The binder covers a surface of helices and loops on an antibiotic biosynthesis monooxygenase from a Chloroflexota bacterium, where nonpolar patches lie among polar and charged side chains. It is an 84-residue minibinder that meets this surface mainly with its strands.

Target sequence: MAAQIVRVWGGFGTNDGVDRYCLEHFSNSVLPHLRSIDGFVEVKVMTRQSLGETEVVVATTWDSIESVKAFAGDDYEKAVVEPIVGQLLSRFDDRVAHFRVAVAASRAAT

Starting binder: MLRRGNVEATVANEMGPYYSFMVRFPPEGGKREKIIMYFVDMNKPEEPQVLAAGVSERRKKIARELYEELLKEALAEYKAELAQ

Predicted structure:
């Protein structure tokens, strides 16, 4: 069985811009689209404070690179960024890092 | 929102001139919902960015027709708001 892929994208903005990115933009547009792609596994949208800005990181997990291509196209390292994002974040990745999962573990079910 | 049978087209998000249109095809025979996205700058509405990878040509045709109808309505409303 081929290893899963984690696709990592990030950006920075004000608290308000990042909050709107997460609660409005991601929920209304990005998440339904992700859920419609065969091979999408999960997503974590994570934030932290970074020297007077808020950082956002979007980590999506996929069954394969082919599943990533179904979302991002053949040039899959190019970020998929709606123009609206430029109104919410002050800067963000143009290219997206992809990681092959070498080890994954979770706590045992109780 | 525009609907043709079970297929739905909506404005998923908007901010200033930037609109995101979503066309949703419901699940069929246990298969997952399919979605096509159109990202539009209303100042250049003839140049959408389209996300339709992995979607059949039949669905792409249907989506384009619904999207164009919805775009026409949204563009008219957008221009009317600018005139105020």
């Amino acid at each position: 069985m081929a290893a899963q892929i984690v696709r990592v994208w990030g950006g920075f903005g004000t608290n308000d811009g990042v909050d709107r990115y997460c609660l409005e933009h991601f929920s209304n547009s990005v998440l339904p689209h992700l859920r419609s792609i065969d091979g999408f596994v999960e997503v974590k949208v994570m934030t932290r404070q970074s020297l007077g800005e808020t950082e956002v990181v979007v980590a999506t997990t996929w069954d394969s690179i082919e599943s990533v291509k179904a979302f991002a196209g053949d040039d899959y390292e190019k970020a998929v960024v709606e123009p609206i994002v430029g109104q919410l974040l002050s800067r963000f990745d143009d290219r997206v890092a992809h990681f092959r999962v070498a080890v994954a573990a979770s706590r045992a079910a109780t | 929102m525009l609907r043709r049978g079970n297929v739905e087209a909506t404005v998923a998000n908007e901010m200033g001139p930037y609109y995101s249109f979503m066309v949703r095809f419901p699940p069929e025979g246990g298969k997952r919902e399919k979605i096509i996205m159109y990202f539009v700058d209303m100042n250049k509405p003839e140049e959408p960015q389209v996300l339709a990878a992995g979607v059949s040509e039949r669905r792409k045709k249907i989506a384009r027709e619904l999207y164009e109808e919805l775009l026409k309505e949204a563009l008219a409303e957008y221009k009317a708001e600018l005139a105020q």

Every structure and outcome here is computed, with nothing measured in a lab. Each variant is made from, and compared with, the best design so far, called the parent.

Q: Hypothetically, would E14M make binding worse or better?

A: Neither, by prediction, so the parent stays. Binder Glu14, on strand 2, only grazes target Ile84, and methionine does the same despite being more hydrophobic.

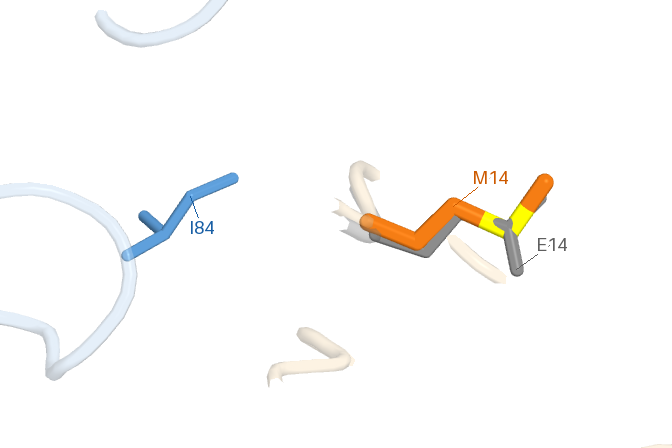
E14M near target Ile84, with the old side chain gray, the new one orange and target residues blue. These views use one predicted model apiece and draw its polar contacts as dashes; the discussion ignores those that don't recur across predictions.

Q: Is the E14Y variant predicted to outperform the parent?

A: No, it falls far short. With tyrosine, the binder cannot be placed reliably on the target. The glutamate's slight contact with target Ile84 does not explain so large an effect.

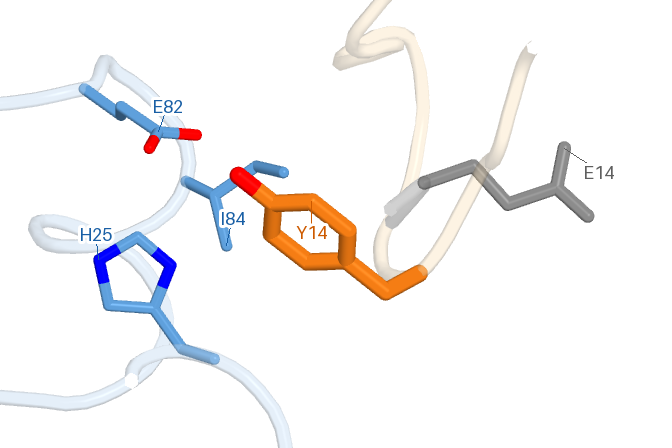
E14Y laid onto the parent's pose, with target His25, Glu82 and Ile84.

Q: Is the G54Q variant modelled as a weaker or stronger partner?

A: Much stronger, and it becomes the parent. Binder Gly54, in a loop, has no stable contact. Glutamine reaches target Ile37, Asp38 and Ala70 and hydrogen-bonds to the Asp38 backbone, so its length and amide probably both help. Binder Lys34 also gains a hydrogen bond to the target's Ser36 backbone, while binder Ala53 leaves Ala70.

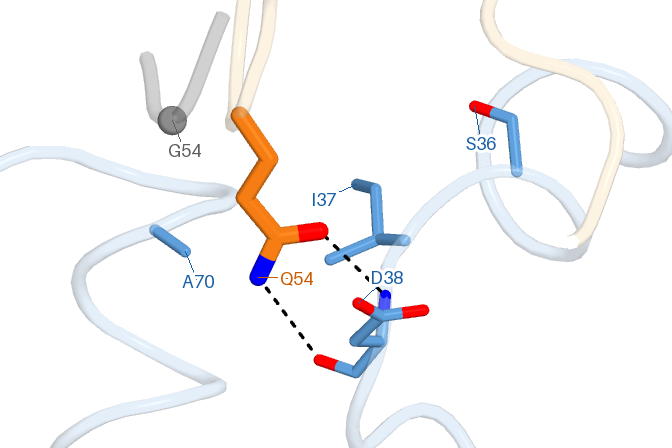
G54Q with target Ser36, Ile37, Asp38 and Ala70.

Q: Does E33Q+K34F improve predicted binding?

A: No, it makes it far worse. In a binder loop, Gln33 turns a slight touch on target Ser36 into packing and a backbone hydrogen bond. On strand 4, Phe34 has no lasting contact, giving up the lysine's hydrogen bond to Ser36 and salt bridge to target Asp38. These changes do not establish which mutation does the harm.

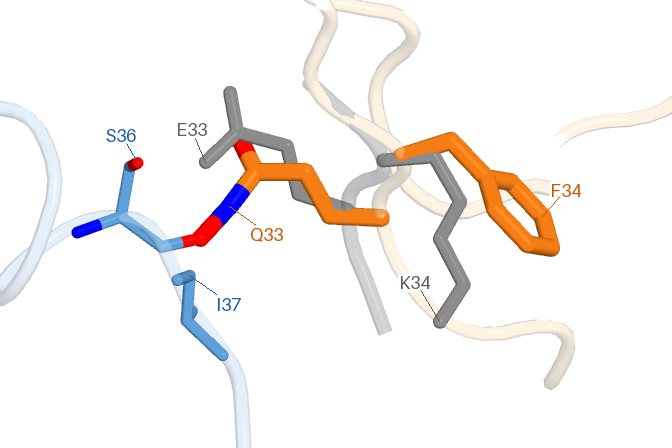
E33Q+K34F with target Ser36 and Ile37, the parent laid onto the variant's pose.

Q: Does R32Q+Q54T do anything to computed binding?

A: Yes, it weakens it. Binder Arg32, in a loop, forms a salt bridge with target Asp38, whereas neutral glutamine offers hydrogen bonds to Asp38 and the neighbouring Ile37 backbone. The shorter binder Thr54 retains only target Ala70. Lost charge, lost reach or both may be responsible.

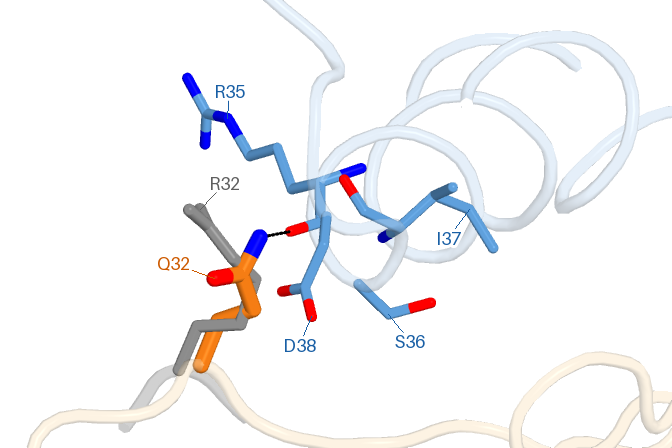
R32Q with target Arg35, Ser36, Ile37 and Asp38.

Q: Would M15L+Q54N be expected to make binding worse or better?

A: Worse. On binder strand 2, leucine keeps the methionine's contacts with target Arg20, Ile84, Gln87 and Leu88. Binder Asn54, one carbon shorter than glutamine, loses target Ile37 and Asp38 and only brushes Ala70. That suggests reach matters at position 54, though neither mutation is tested alone.

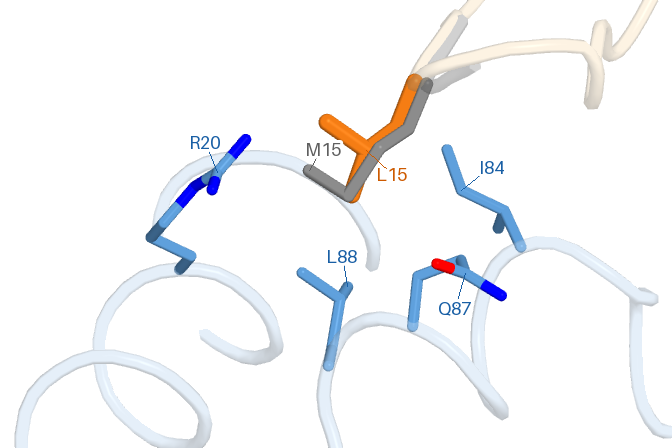
M15L with target Arg20, Ile84, Gln87 and Leu88.

Q: Does the S20F variant outperform the parent in predicted binding?

A: No, it underperforms badly. Binder Ser20, on strand 3, hydrogen-bonds to target Glu82. Phenylalanine cannot make that bond and may crowd the interface, but the variant yields no dependable arrangement to inspect.

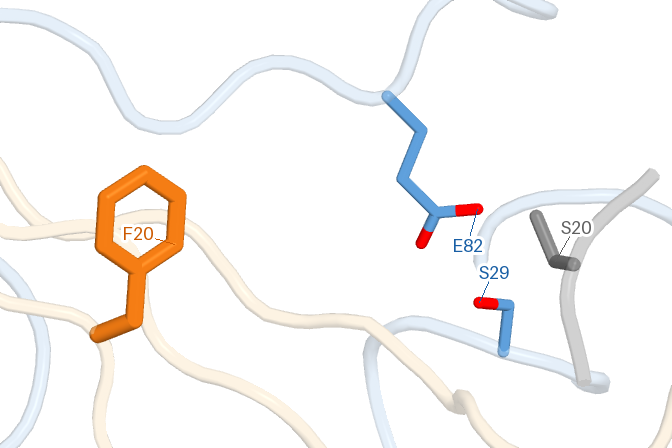
S20F laid onto the parent's pose, with target Ser29 and Glu82.

Q: Is the S20Y variant a weaker or stronger partner?

A: Weaker, the prediction suggests. Binder Tyr20 trades the bond to target Glu82 for one to His25 and rests against target His25, Ser29 and Ile84. Other contacts rearrange, with binder Asn13 leaving Ile84, for example. A small residue seems to fit here better than either ring, despite the tyrosine's added contacts.

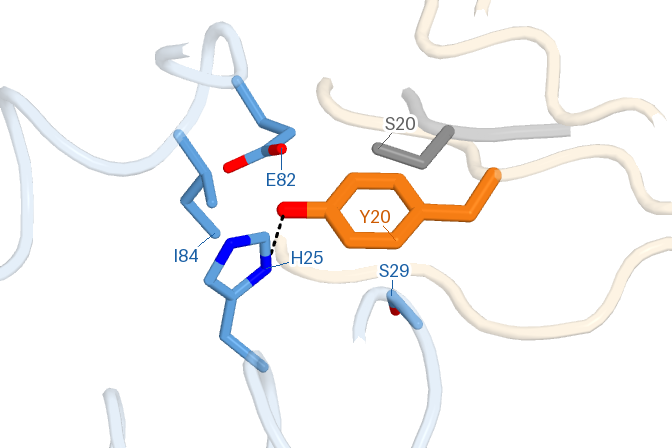
S20Y with target His25, Ser29, Glu82 and Ile84.

Q: Does K34T improve modelled binding?

A: Yes, greatly, and it is carried forward. Binder Thr34 makes no stable contact, losing the lysine's links to target Ser36 and Asp38, so local contacts do not explain the gain. Elsewhere, binder Asn13 moves from target Ile84 to a hydrogen bond with Asn28, and binder Met15 exchanges target Gln87 for Glu24. The binder may be settling differently.

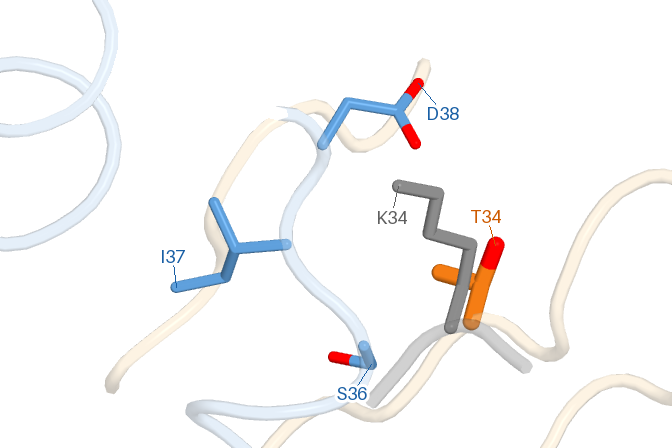
K34T with target Ser36, Ile37 and Asp38.

Q: Does R32D change predicted binding at all?

A: Yes, it weakens it sharply. Binder Arg32 lies against target Ser36 and pairs with Asp38, while aspartate merely skims target Arg35. The likely cause is that a short, negative side chain replaces a long, positive one near the target's carboxylate.

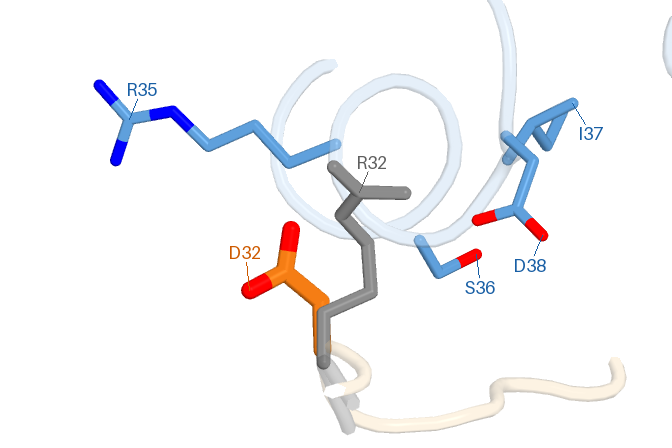
R32D with target Arg35, Ser36, Ile37 and Asp38.

Q: Hypothetically, would T34R+Q49Y make binding worse or better?

A: Better, as computed, and both mutations join the parent. Binder Arg34 restores the hydrogen bond to the target's Ser36 backbone and the salt bridge to Asp38. On strand 5, binder Gln49 touches target Glu82 and bonds to the Val81 backbone. Tyrosine gives up that bond but lies along target Val80, Val81, Glu82 and Pro83. Either the charge pairing or the broad ring could supply the gain.

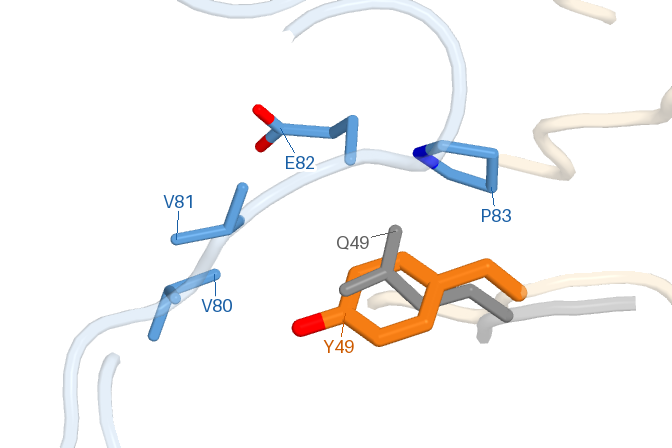
Q49Y with target Val80, Val81, Glu82 and Pro83.

Q: Is the M15T+F39Y variant expected to outperform the parent?

A: No, they perform alike, and the parent stays. Binder Thr15 keeps target Ile84 but loses Arg20, Glu24, His25 and Leu88. On strand 4, binder Tyr39 preserves the phenylalanine's contacts with target His25, Ser29, Glu82 and Pro83. The methionine's reach may be dispensable, or the mutations may offset each other.

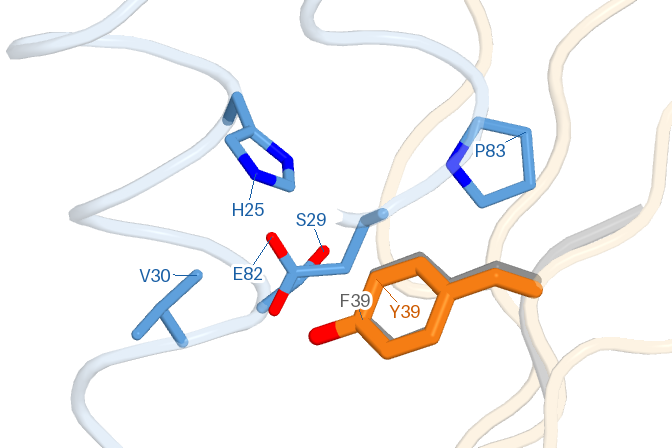
F39Y with target His25, Ser29, Val30, Glu82 and Pro83.

Q: Is the A12Q+M37F variant a weaker or stronger partner?

A: Weaker, by prediction. Binder position 12, on strand 2, hardly meets the target either way, and position 37, on strand 4, still sits against target Ser29 and His33. Contacts shift nearby, with binder Asn13 losing its bond to target Asn28, but neither mutation can be singled out.

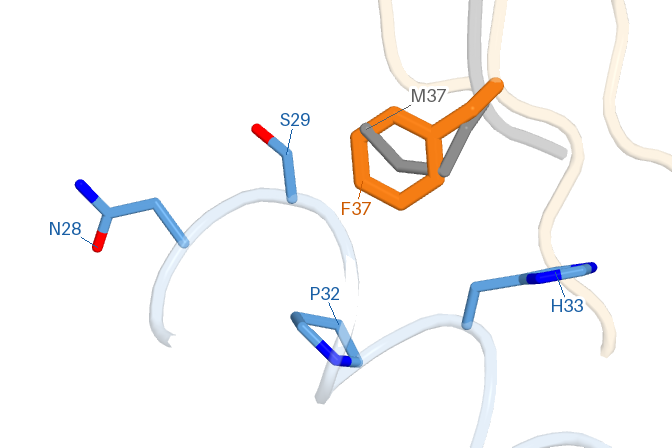
M37F with target Asn28, Ser29, Pro32 and His33.

Q: Does F39I improve computed binding?

A: No, it makes it much worse. Binder Ile39 keeps target Glu82 and Pro83 but no longer reaches His25 or Ser29, and binder Tyr49 and Leu51 both lose target Val80. An aromatic ring appears to bridge two stretches of the target that a shorter, branched side chain cannot span.

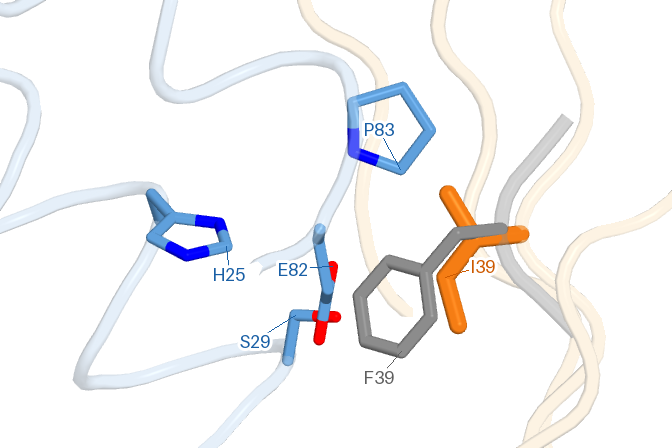
F39I with target His25, Ser29, Glu82 and Pro83.

Q: Does A53S do anything to predicted binding?

A: Not really, and it is not kept. In its loop, binder Ser53 retains the alanine's contact with target Ile37 and adds hydrogen bonds to target His33 and the Ala70 backbone. These may only repay the cost of taking a hydroxyl out of water.

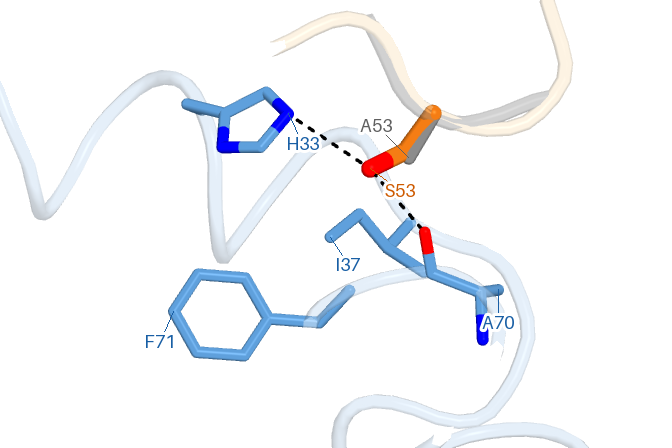
A53S with target His33, Ile37, Ala70 and Phe71.

Q: Would L51F be expected to make binding worse or better?

A: Worse. Binder Leu51, on strand 5, nestles against target His33 and Val80. Phenylalanine keeps both and adds target Glu82, but binder Tyr49 loses Val80. The larger ring may be crowding its neighbour.

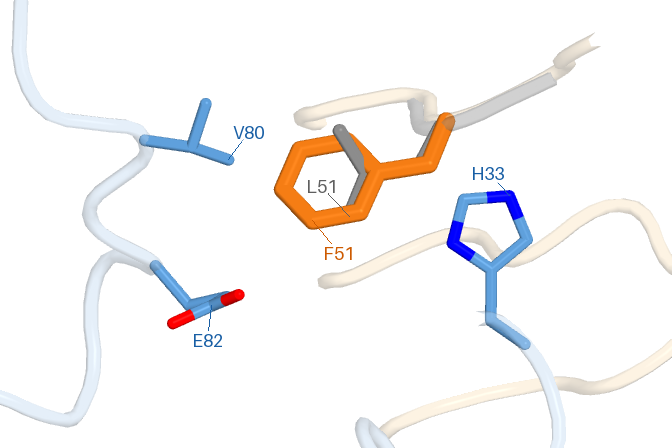
L51F with target His33, Val80 and Glu82.

Q: Does the F39L+A53L variant outperform the parent in modelled binding?

A: No, it does far worse, and no trustworthy complex emerges. In the parent, binder Phe39 spans target His25, Ser29, Glu82 and Pro83, and binder Ala53 touches target Ile37. Harm from losing the ring would agree with F39I, but extra bulk at position 53 could also contribute.

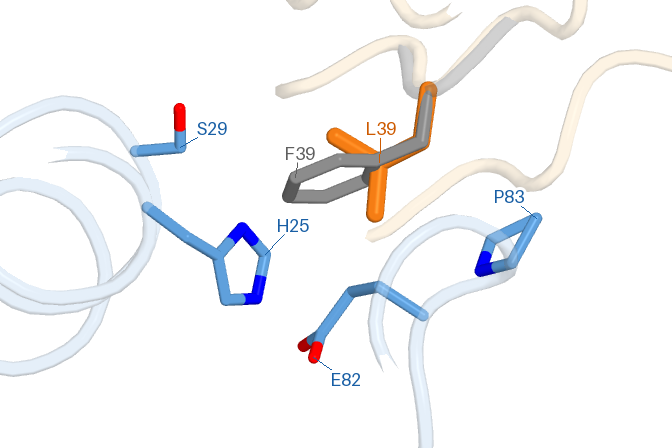
F39L laid onto the parent's pose, with target His25, Ser29, Glu82 and Pro83.

Q: Is the I35M+A52F variant a weaker or stronger partner?

A: Much weaker, as predicted. Binder Ile35, on strand 4, fits against target Pro32, His33 and Ser36, while binder Ala52, in a loop, just grazes His33. The variant's placement is too uncertain to show whether the flexible methionine or the bulky phenylalanine is responsible.

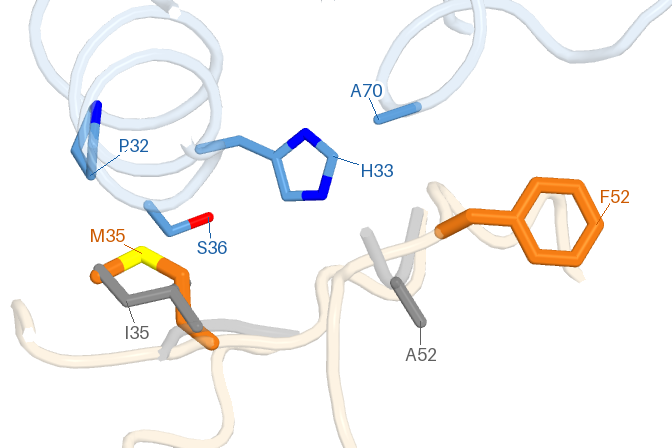
I35M+A52F with target Pro32, His33, Ser36 and Ala70.

The best design overall is K34R+Q49Y+G54Q relative to the start, with position 34 passing through threonine on the way. It is predicted to bind far better than the starting binder, and its interface is modelled with confidence.

Final binder: MLRRGNVEATVANEMGPYYSFMVRFPPEGGKRERIIMYFVDMNKPEEPYVLAAQVSERRKKIARELYEELLKEALAEYKAELAQ

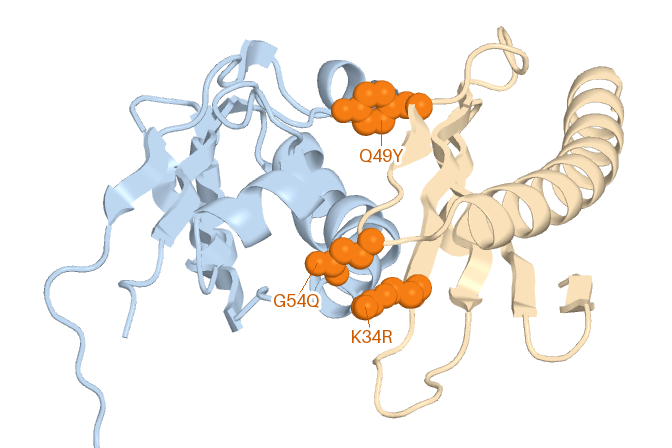
The final complex, with the target pale blue, the binder pale orange and side chains that differ from the start as orange spheres.

Around target Ser36 to Asp38, the predictions favor long polar side chains on the binder: Gln54 to reach the backbone and Arg32 to pair with the acid. Binder Arg34 joins them and is favored together with Tyr49, which covers target Val80 to Pro83. A salt bridge from position 34 is not essential, however, since threonine does far better than lysine there.

Across the middle of the binder, the predictions favor an aromatic ring at 39, a small polar serine at 20 and leucine over phenylalanine at 51. Binder Ile35 and Met37 supply nonpolar packing around target His33, though neither is tested alone. The changes to avoid in the binder are an acid at 32, large rings at 14, 20 or 51, a branched aliphatic residue at 39 and, probably, shorter side chains at 54. Added contacts alone do not ensure better predicted binding.